# Recognition of a MarR family regulator by a helical minibinder

The target, a MarR family transcriptional regulator from Lactobacillus: MNLKKHESISELVNLASVRATYAYEQYDKLMGITQYESIILYELFTHPRLSQKELVYRSGIPKQSISKGIHNLAELGYLEISSADQDKRVKYCSLTESGLAYAREKEGEILAIEKKVIDKLGFDRAALACQILAEWSDLLSKEIANLKEKKQK

The starting binder, 66 residues long: NKEYDKEGYKKRSILAKLYDYAEEKGNKELVELIEESLVEVMLNPNEKTFKKATKLIEYTVKLALQ

The site centres on the target's L44, F45 and T46 and the loop that follows, from H47 to L50, with E54 nearby. Another target helix contributes E97, L100, A101, R104, G108 and L111. The binder meets this mixture of nonpolar and charged surface with its first two helices.

All structures and binding effects here are model predictions, and experiments might show otherwise. Each variant is made from, and compared with, the best design so far, called the parent.

## 1. Y9I/R12W/L38M

Binder Y9 rests on target E97, L100 and A101, and binder L38 on target P48. Binder R12 hydrogen-bonds to the target backbone at L44 and F45 and touches target L100. One would expect this variant to bind far more weakly than the parent.

M38 and W12 both touch target P48, but I9 loses target A101 and the backbone bonds from position 12 disappear. Losing those bonds is a plausible cause, though the swaps are not separated. The parent stays.

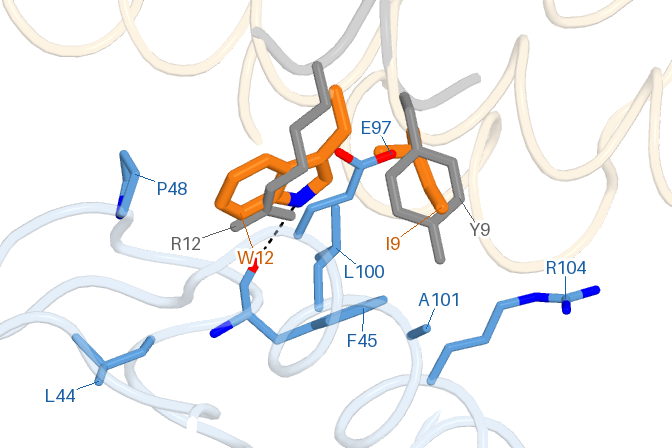
R12W and Y9I, with old side chains in gray, new ones in orange, and target L44, F45, P48, E97, L100, A101 and R104 in blue. Dashes in these pictures mark polar contacts in a single prediction; the text goes by what most predictions agree on, which may be fewer bonds.

## 2. E7K/M42F/K52E

Binder M42 lies against target F45 and makes a backbone hydrogen bond to target R104, while binder E7 and K52 have no lasting contact. Predicted affinity declines steeply.

The variant has no reliable placement on the target and is dropped. A rigid ring may fit poorly where flexible methionine sat, but the charge reversals could also contribute.

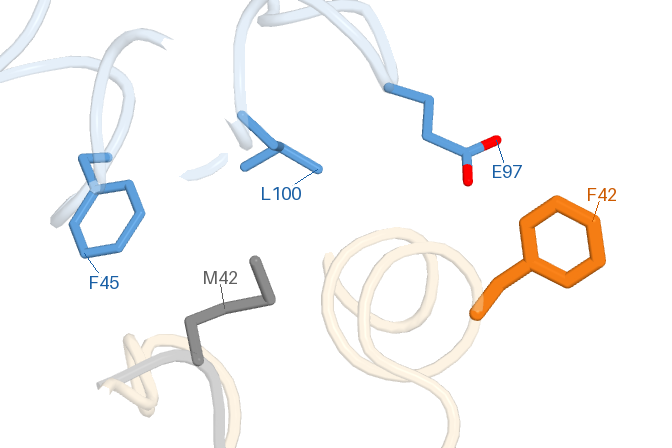
M42F, superposed on the parent's pose, beside target F45, E97 and L100.

## 3. R12M

This swap changes only the binder arginine that bonds to the backbone of target L44 and F45. The prediction flags a large loss of affinity.

No dependable bound arrangement emerges, and R12 is kept. Methionine is long and flexible but its side chain cannot donate hydrogen bonds, which suggests that arginine's polar tip is what matters.

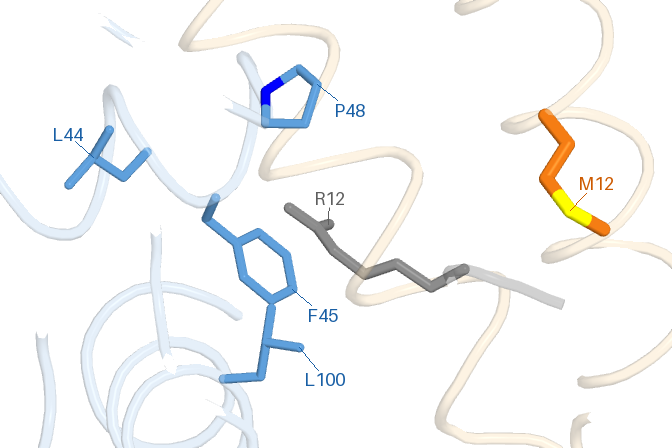
R12M, overlaid on the parent's pose, with target L44, F45, P48 and L100.

## 4. Y9I/R12M/E35G

Along with the packing residue Y9 and the backbone-binding R12, the binder exchanges E35, which hydrogen-bonds to target H47. Modelled binding is severely impaired.

The complex cannot be placed with confidence, and the swaps are discarded. R12M alone has a similar effect, so little can be learned about its companions.

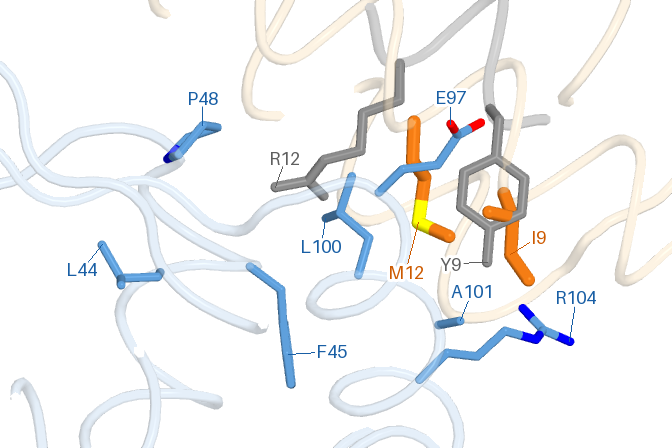
Y9I and R12M among target L44, F45, P48, E97, L100, A101 and R104.

## 5. E23D

Binder E23, on helix 1, forms a salt bridge with target R49. Compared with the parent, the variant would be expected to bind much more weakly.

Its position on the target is uncertain, and it is set aside. Aspartate keeps the charge with a shorter reach, which may strain the pairing in this parent, although that hardly explains so large an effect.

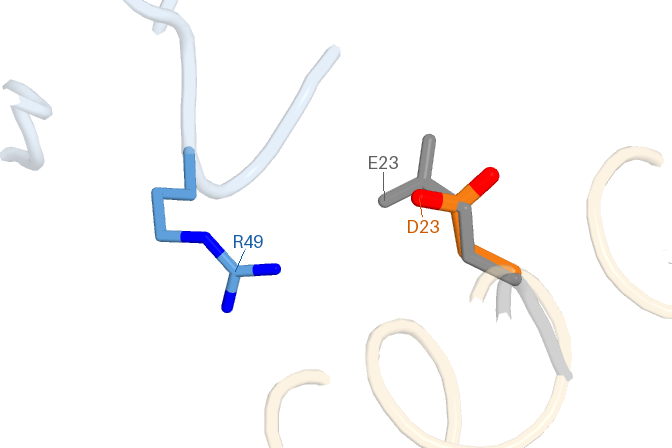
E23D, placed on the parent's pose, next to target R49.

## 6. R12V/D20I/L43T

Binder R12 holds the target backbone, binder D20 pairs with target R49, and binder L43 nestles among target F45, R104, G108 and L111. Computed affinity falls far below the parent's.

No convincing pose remains, and nothing is retained. The loss of R12 may suffice, though removing a salt bridge and shrinking a nonpolar contact could add to it.

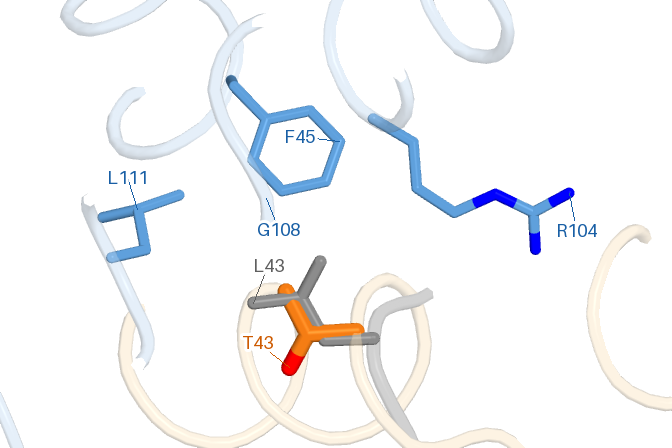
L43T, superposed on the parent's pose, with target F45, R104, G108 and L111.

## 7. A16E

Binder A16, on helix 1, only grazes target P48. The prediction points to a gain in affinity.

E16 now sits against that proline, while binder L43 loses touch with target G108. The longer side chain probably covers surface that alanine leaves open, and its charge may suit the neighbouring target R49. A16E is carried forward.

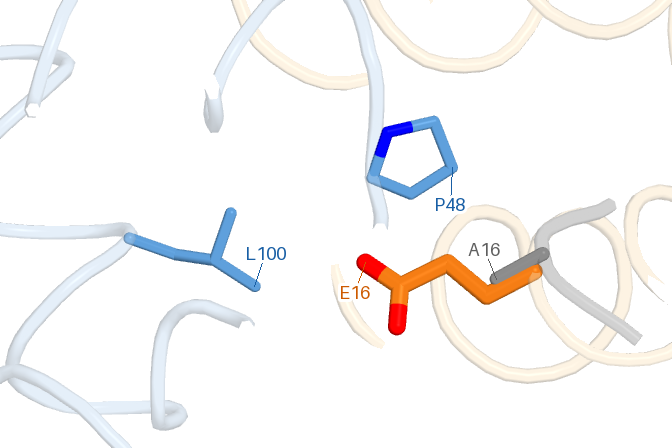
A16E beside target P48 and L100.

## 8. D5W

Binder D5, near the start of helix 1, forms a salt bridge with target R104. In terms of predicted binding, the variant is greatly impaired.

It settles into no trustworthy pose and is not kept. In this parent, the bulky ring apparently fails to compensate for the lost charge pair.

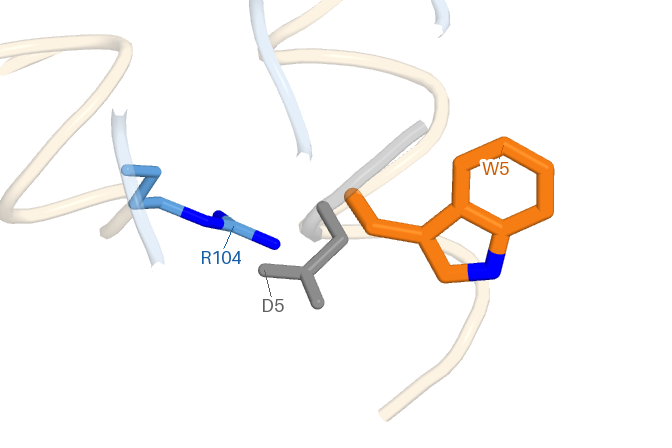
D5W, overlaid on the parent's pose, near target R104.

## 9. Y9I

The ring of binder Y9 spans target E97, L100 and A101. One would expect weaker binding from this variant than from the parent.

Of those residues, I9 reaches only E97. Packing on target R104 also shifts, from binder L43 to binder D5 and M42. The shorter, branched side chain seems to cover too little of the target helix, and Y9 stays.

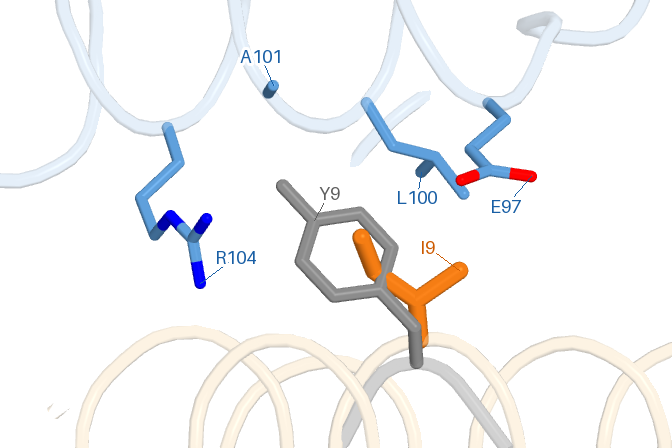
Y9I facing target E97, L100, A101 and R104.

## 10. K6E/E23R/K48E

None of these binder residues has a steady contact in the current parent, where E23 no longer holds its bridge to target R49. Predicted affinity improves.

R23 hydrogen-bonds to the backbone of target R49 and forms a salt bridge with target E54, while binder E6 and E48 remain unengaged. The arginine is the likeliest contributor, but the altered surface charge may also count. All three swaps enter the parent.

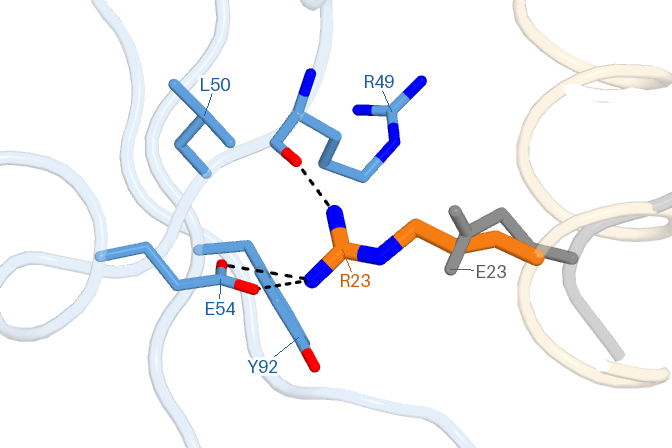
E23R with target R49, L50, E54 and Y92.

## 11. L18A

Binder L18 lies on helix 1 without a persistent target contact. The prediction signals essentially no change in affinity.

A18 makes no contact either, so the interface appears indifferent to this loss of bulk. The parent keeps leucine.

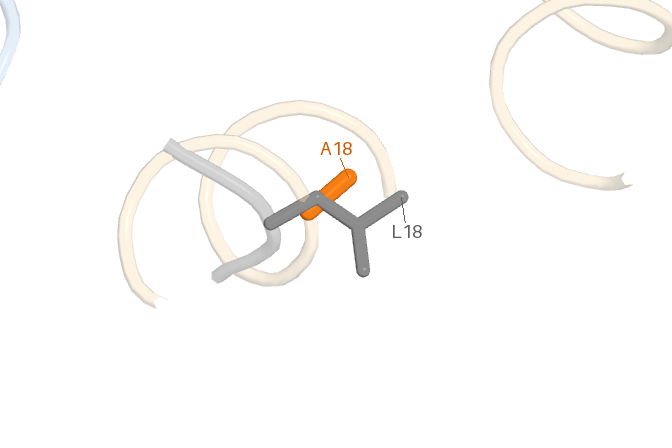
L18A, with no target residue close enough to be drawn.

## 12. Y19N

Binder Y19 leans on target P48. Binding, as modelled, is heavily impaired.

The variant has no well-defined bound position, and Y19 is retained. Aromatic rings pack well against proline, and a small polar amide is probably a poor substitute.

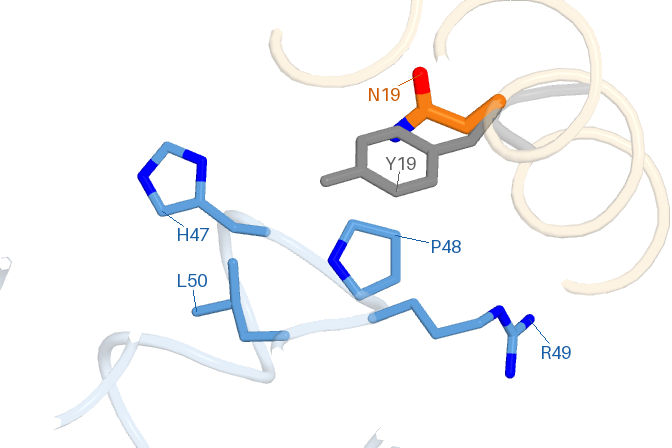
Y19N, placed on the parent's pose, beside target H47, P48, R49 and L50.

## 13. R23L/E35L/V39K

Binder R23 engages target R49 and E54, binder E35 hydrogen-bonds to target H47, and binder V39 covers target F45 and T46. This variant would be expected to bind far less tightly than the parent.

L23 has no stable contact, L35 touches target H47 without a hydrogen bond, and K39 keeps target T46 but loses target F45. Polar bonds are removed while a charge enters a largely nonpolar patch, and either could be costly. The parent stands.

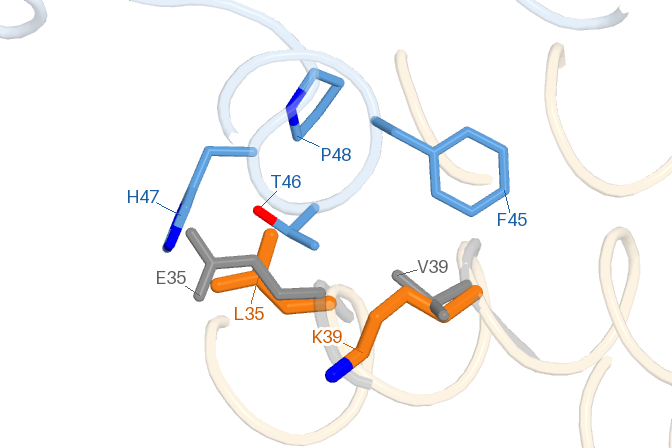
E35L and V39K against target F45, T46, H47 and P48.

## 14. E16I/D20S/M42T

In this parent, binder E16 and D20 both form salt bridges with target R49, and E16 also touches target P48. Binder M42 contacts target F45 and R104. Computed affinity declines sharply.

No reliable pose is found, and the variant is dropped. Removing the acids around target R49 and shortening the side chain over target F45 are both plausible causes.

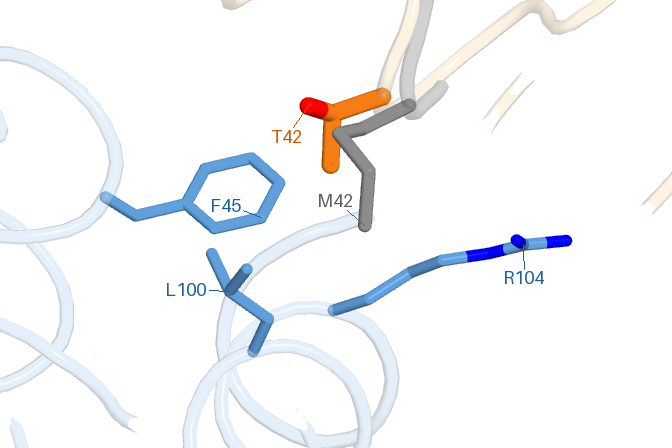
M42T, superposed on the parent's pose, with target F45, L100 and R104.

## 15. Y9W/R23D/L43I

Binder Y9 covers target E97, L100 and A101, binder R23 bonds to target R49 and E54, and binder L43 meets target F45, R104 and L111. The prediction flags a loss of affinity.

W9 preserves the tyrosine's contacts, I43 adds target G108, and D23 trades the arginine's bonds for a salt bridge with target R49. Meanwhile binder R12 loses its hold on target L44 and L100. The changes at positions 12 and 23 may outweigh the preserved packing, and the parent is unchanged.

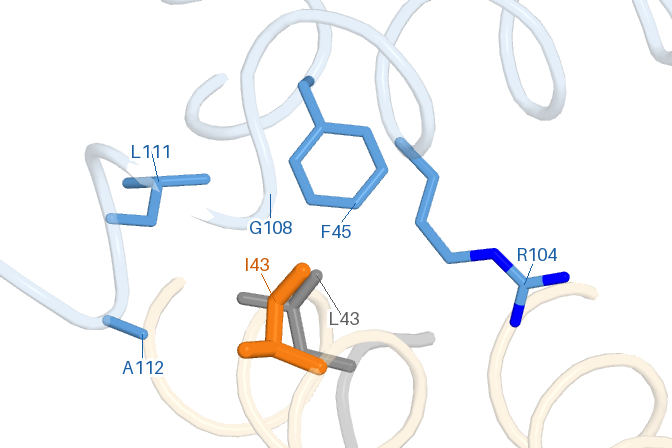
L43I among target F45, R104, G108, L111 and A112.

## 16. R12Y

Binder R12 bonds to the backbone of target L44 and F45 and lies along target L100. Predicted binding is badly impaired.

The variant lacks a credible pose, so arginine remains. Tyrosine can donate a hydrogen bond, but presumably cannot reproduce the geometry and charge of a guanidinium group.

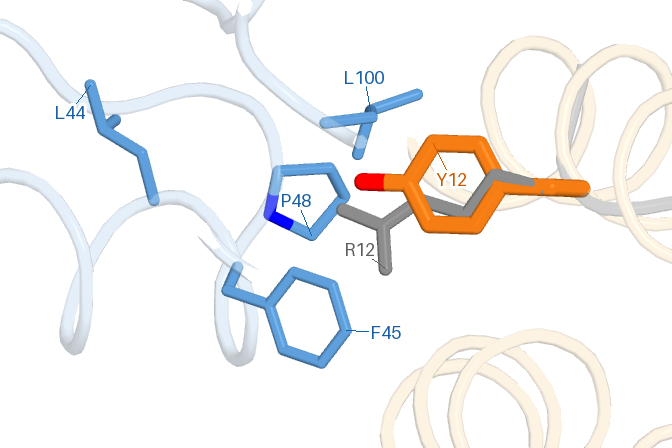
R12Y, overlaid on the parent's pose, near target L44, F45, P48 and L100.

## 17. D5W/L33K/L38A

Binder D5 pairs with target R104. On binder helix 2, L33 has no regular contact and L38 presses on target P48. One would expect this variant to bind more tightly than the parent.

W5 hydrogen-bonds to target E97 and lies over target L100 and A101. A38 scarcely reaches target P48, which binder R12 now touches. Binder Y19 gains target H47, binder L43 gains a backbone hydrogen bond to target R104, and binder Y9 gives up target A101.

D5W alone is strongly disfavored in an earlier parent, so context matters. The smaller residue at 38 may let the binder settle in a way that accommodates tryptophan, but L33K or the swaps inherited from variant 10 could also be responsible. This variant becomes the parent.

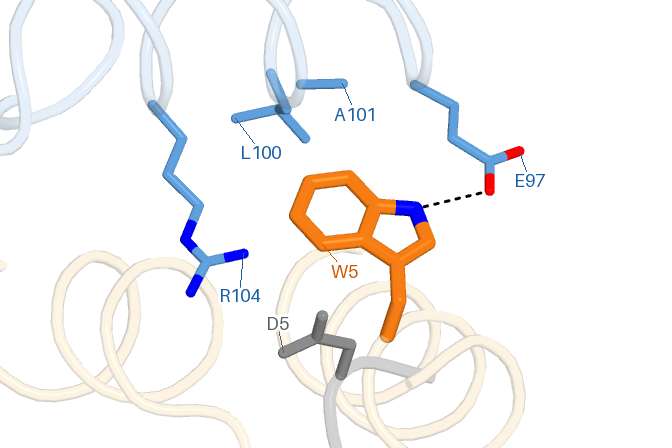
D5W with target E97, L100, A101 and R104.

## 18. W5D/Y9V/V39I

Binder W5 and Y9 together cover target E97, L100 and A101, while binder V39 sits on target F45 and T46. Predicted affinity declines from the parent's.

D5 regains the bridge to target R104, but V9 loses target L100, I39 loses target F45, and binder L43 loses its backbone bond to target R104. Thinner nonpolar coverage is a likely reason, in keeping with Y9I. These swaps are not adopted.

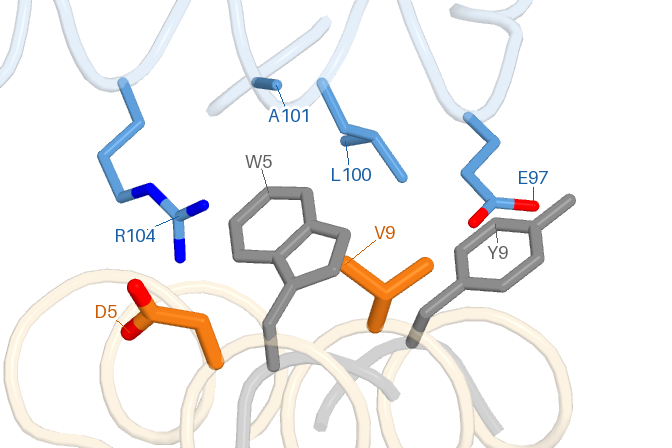
W5D and Y9V facing target E97, L100, A101 and R104.

## The resulting design

The best design overall is variant 17: NKEYWEEGYKKRSILEKLYDYAREKGNKELVEKIEESAVEVMLNPNEETFKKATKLIEYTVKLALQ

It carries D5W/K6E/A16E/E23R/L33K/L38A/K48E and is predicted to bind far better than the starting binder, with a confidently modelled interface.

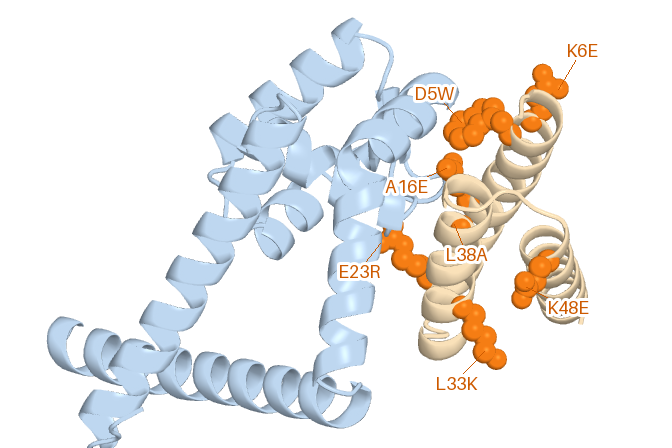
The whole final complex, with the target in pale blue, the binder in pale orange and side chains that differ from the start as orange spheres.

## What this target wants from a binder

The predictions favor arginine at binder position 12, bonded to the backbone of target L44 and F45. Every variant that replaces it fares far worse.

Around the target loop, they favor tyrosine at binder position 19 and glutamate at 16, both against target P48 and each supported by a single swap. Combined swaps suggest an acid at binder 20 for target R49, glutamate at binder 35 for target H47, and arginine at binder 23 for target E54 and the R49 backbone.

Over target E97, L100 and A101, the predictions prefer broad aromatic side chains: tyrosine at binder 9 and, only alongside the other retained swaps, tryptophan at binder 5. Target F45 is covered by the nonpolar binder residues V39, M42 and L43, although none is tested alone.

The changes to avoid are smaller side chains in place of binder Y9 or Y19, removal of the polar partners of the target loop, and probably polar or charged side chains over target F45. A swap is best judged in its own parent, since the same one can appear in both a disfavored and a favored design.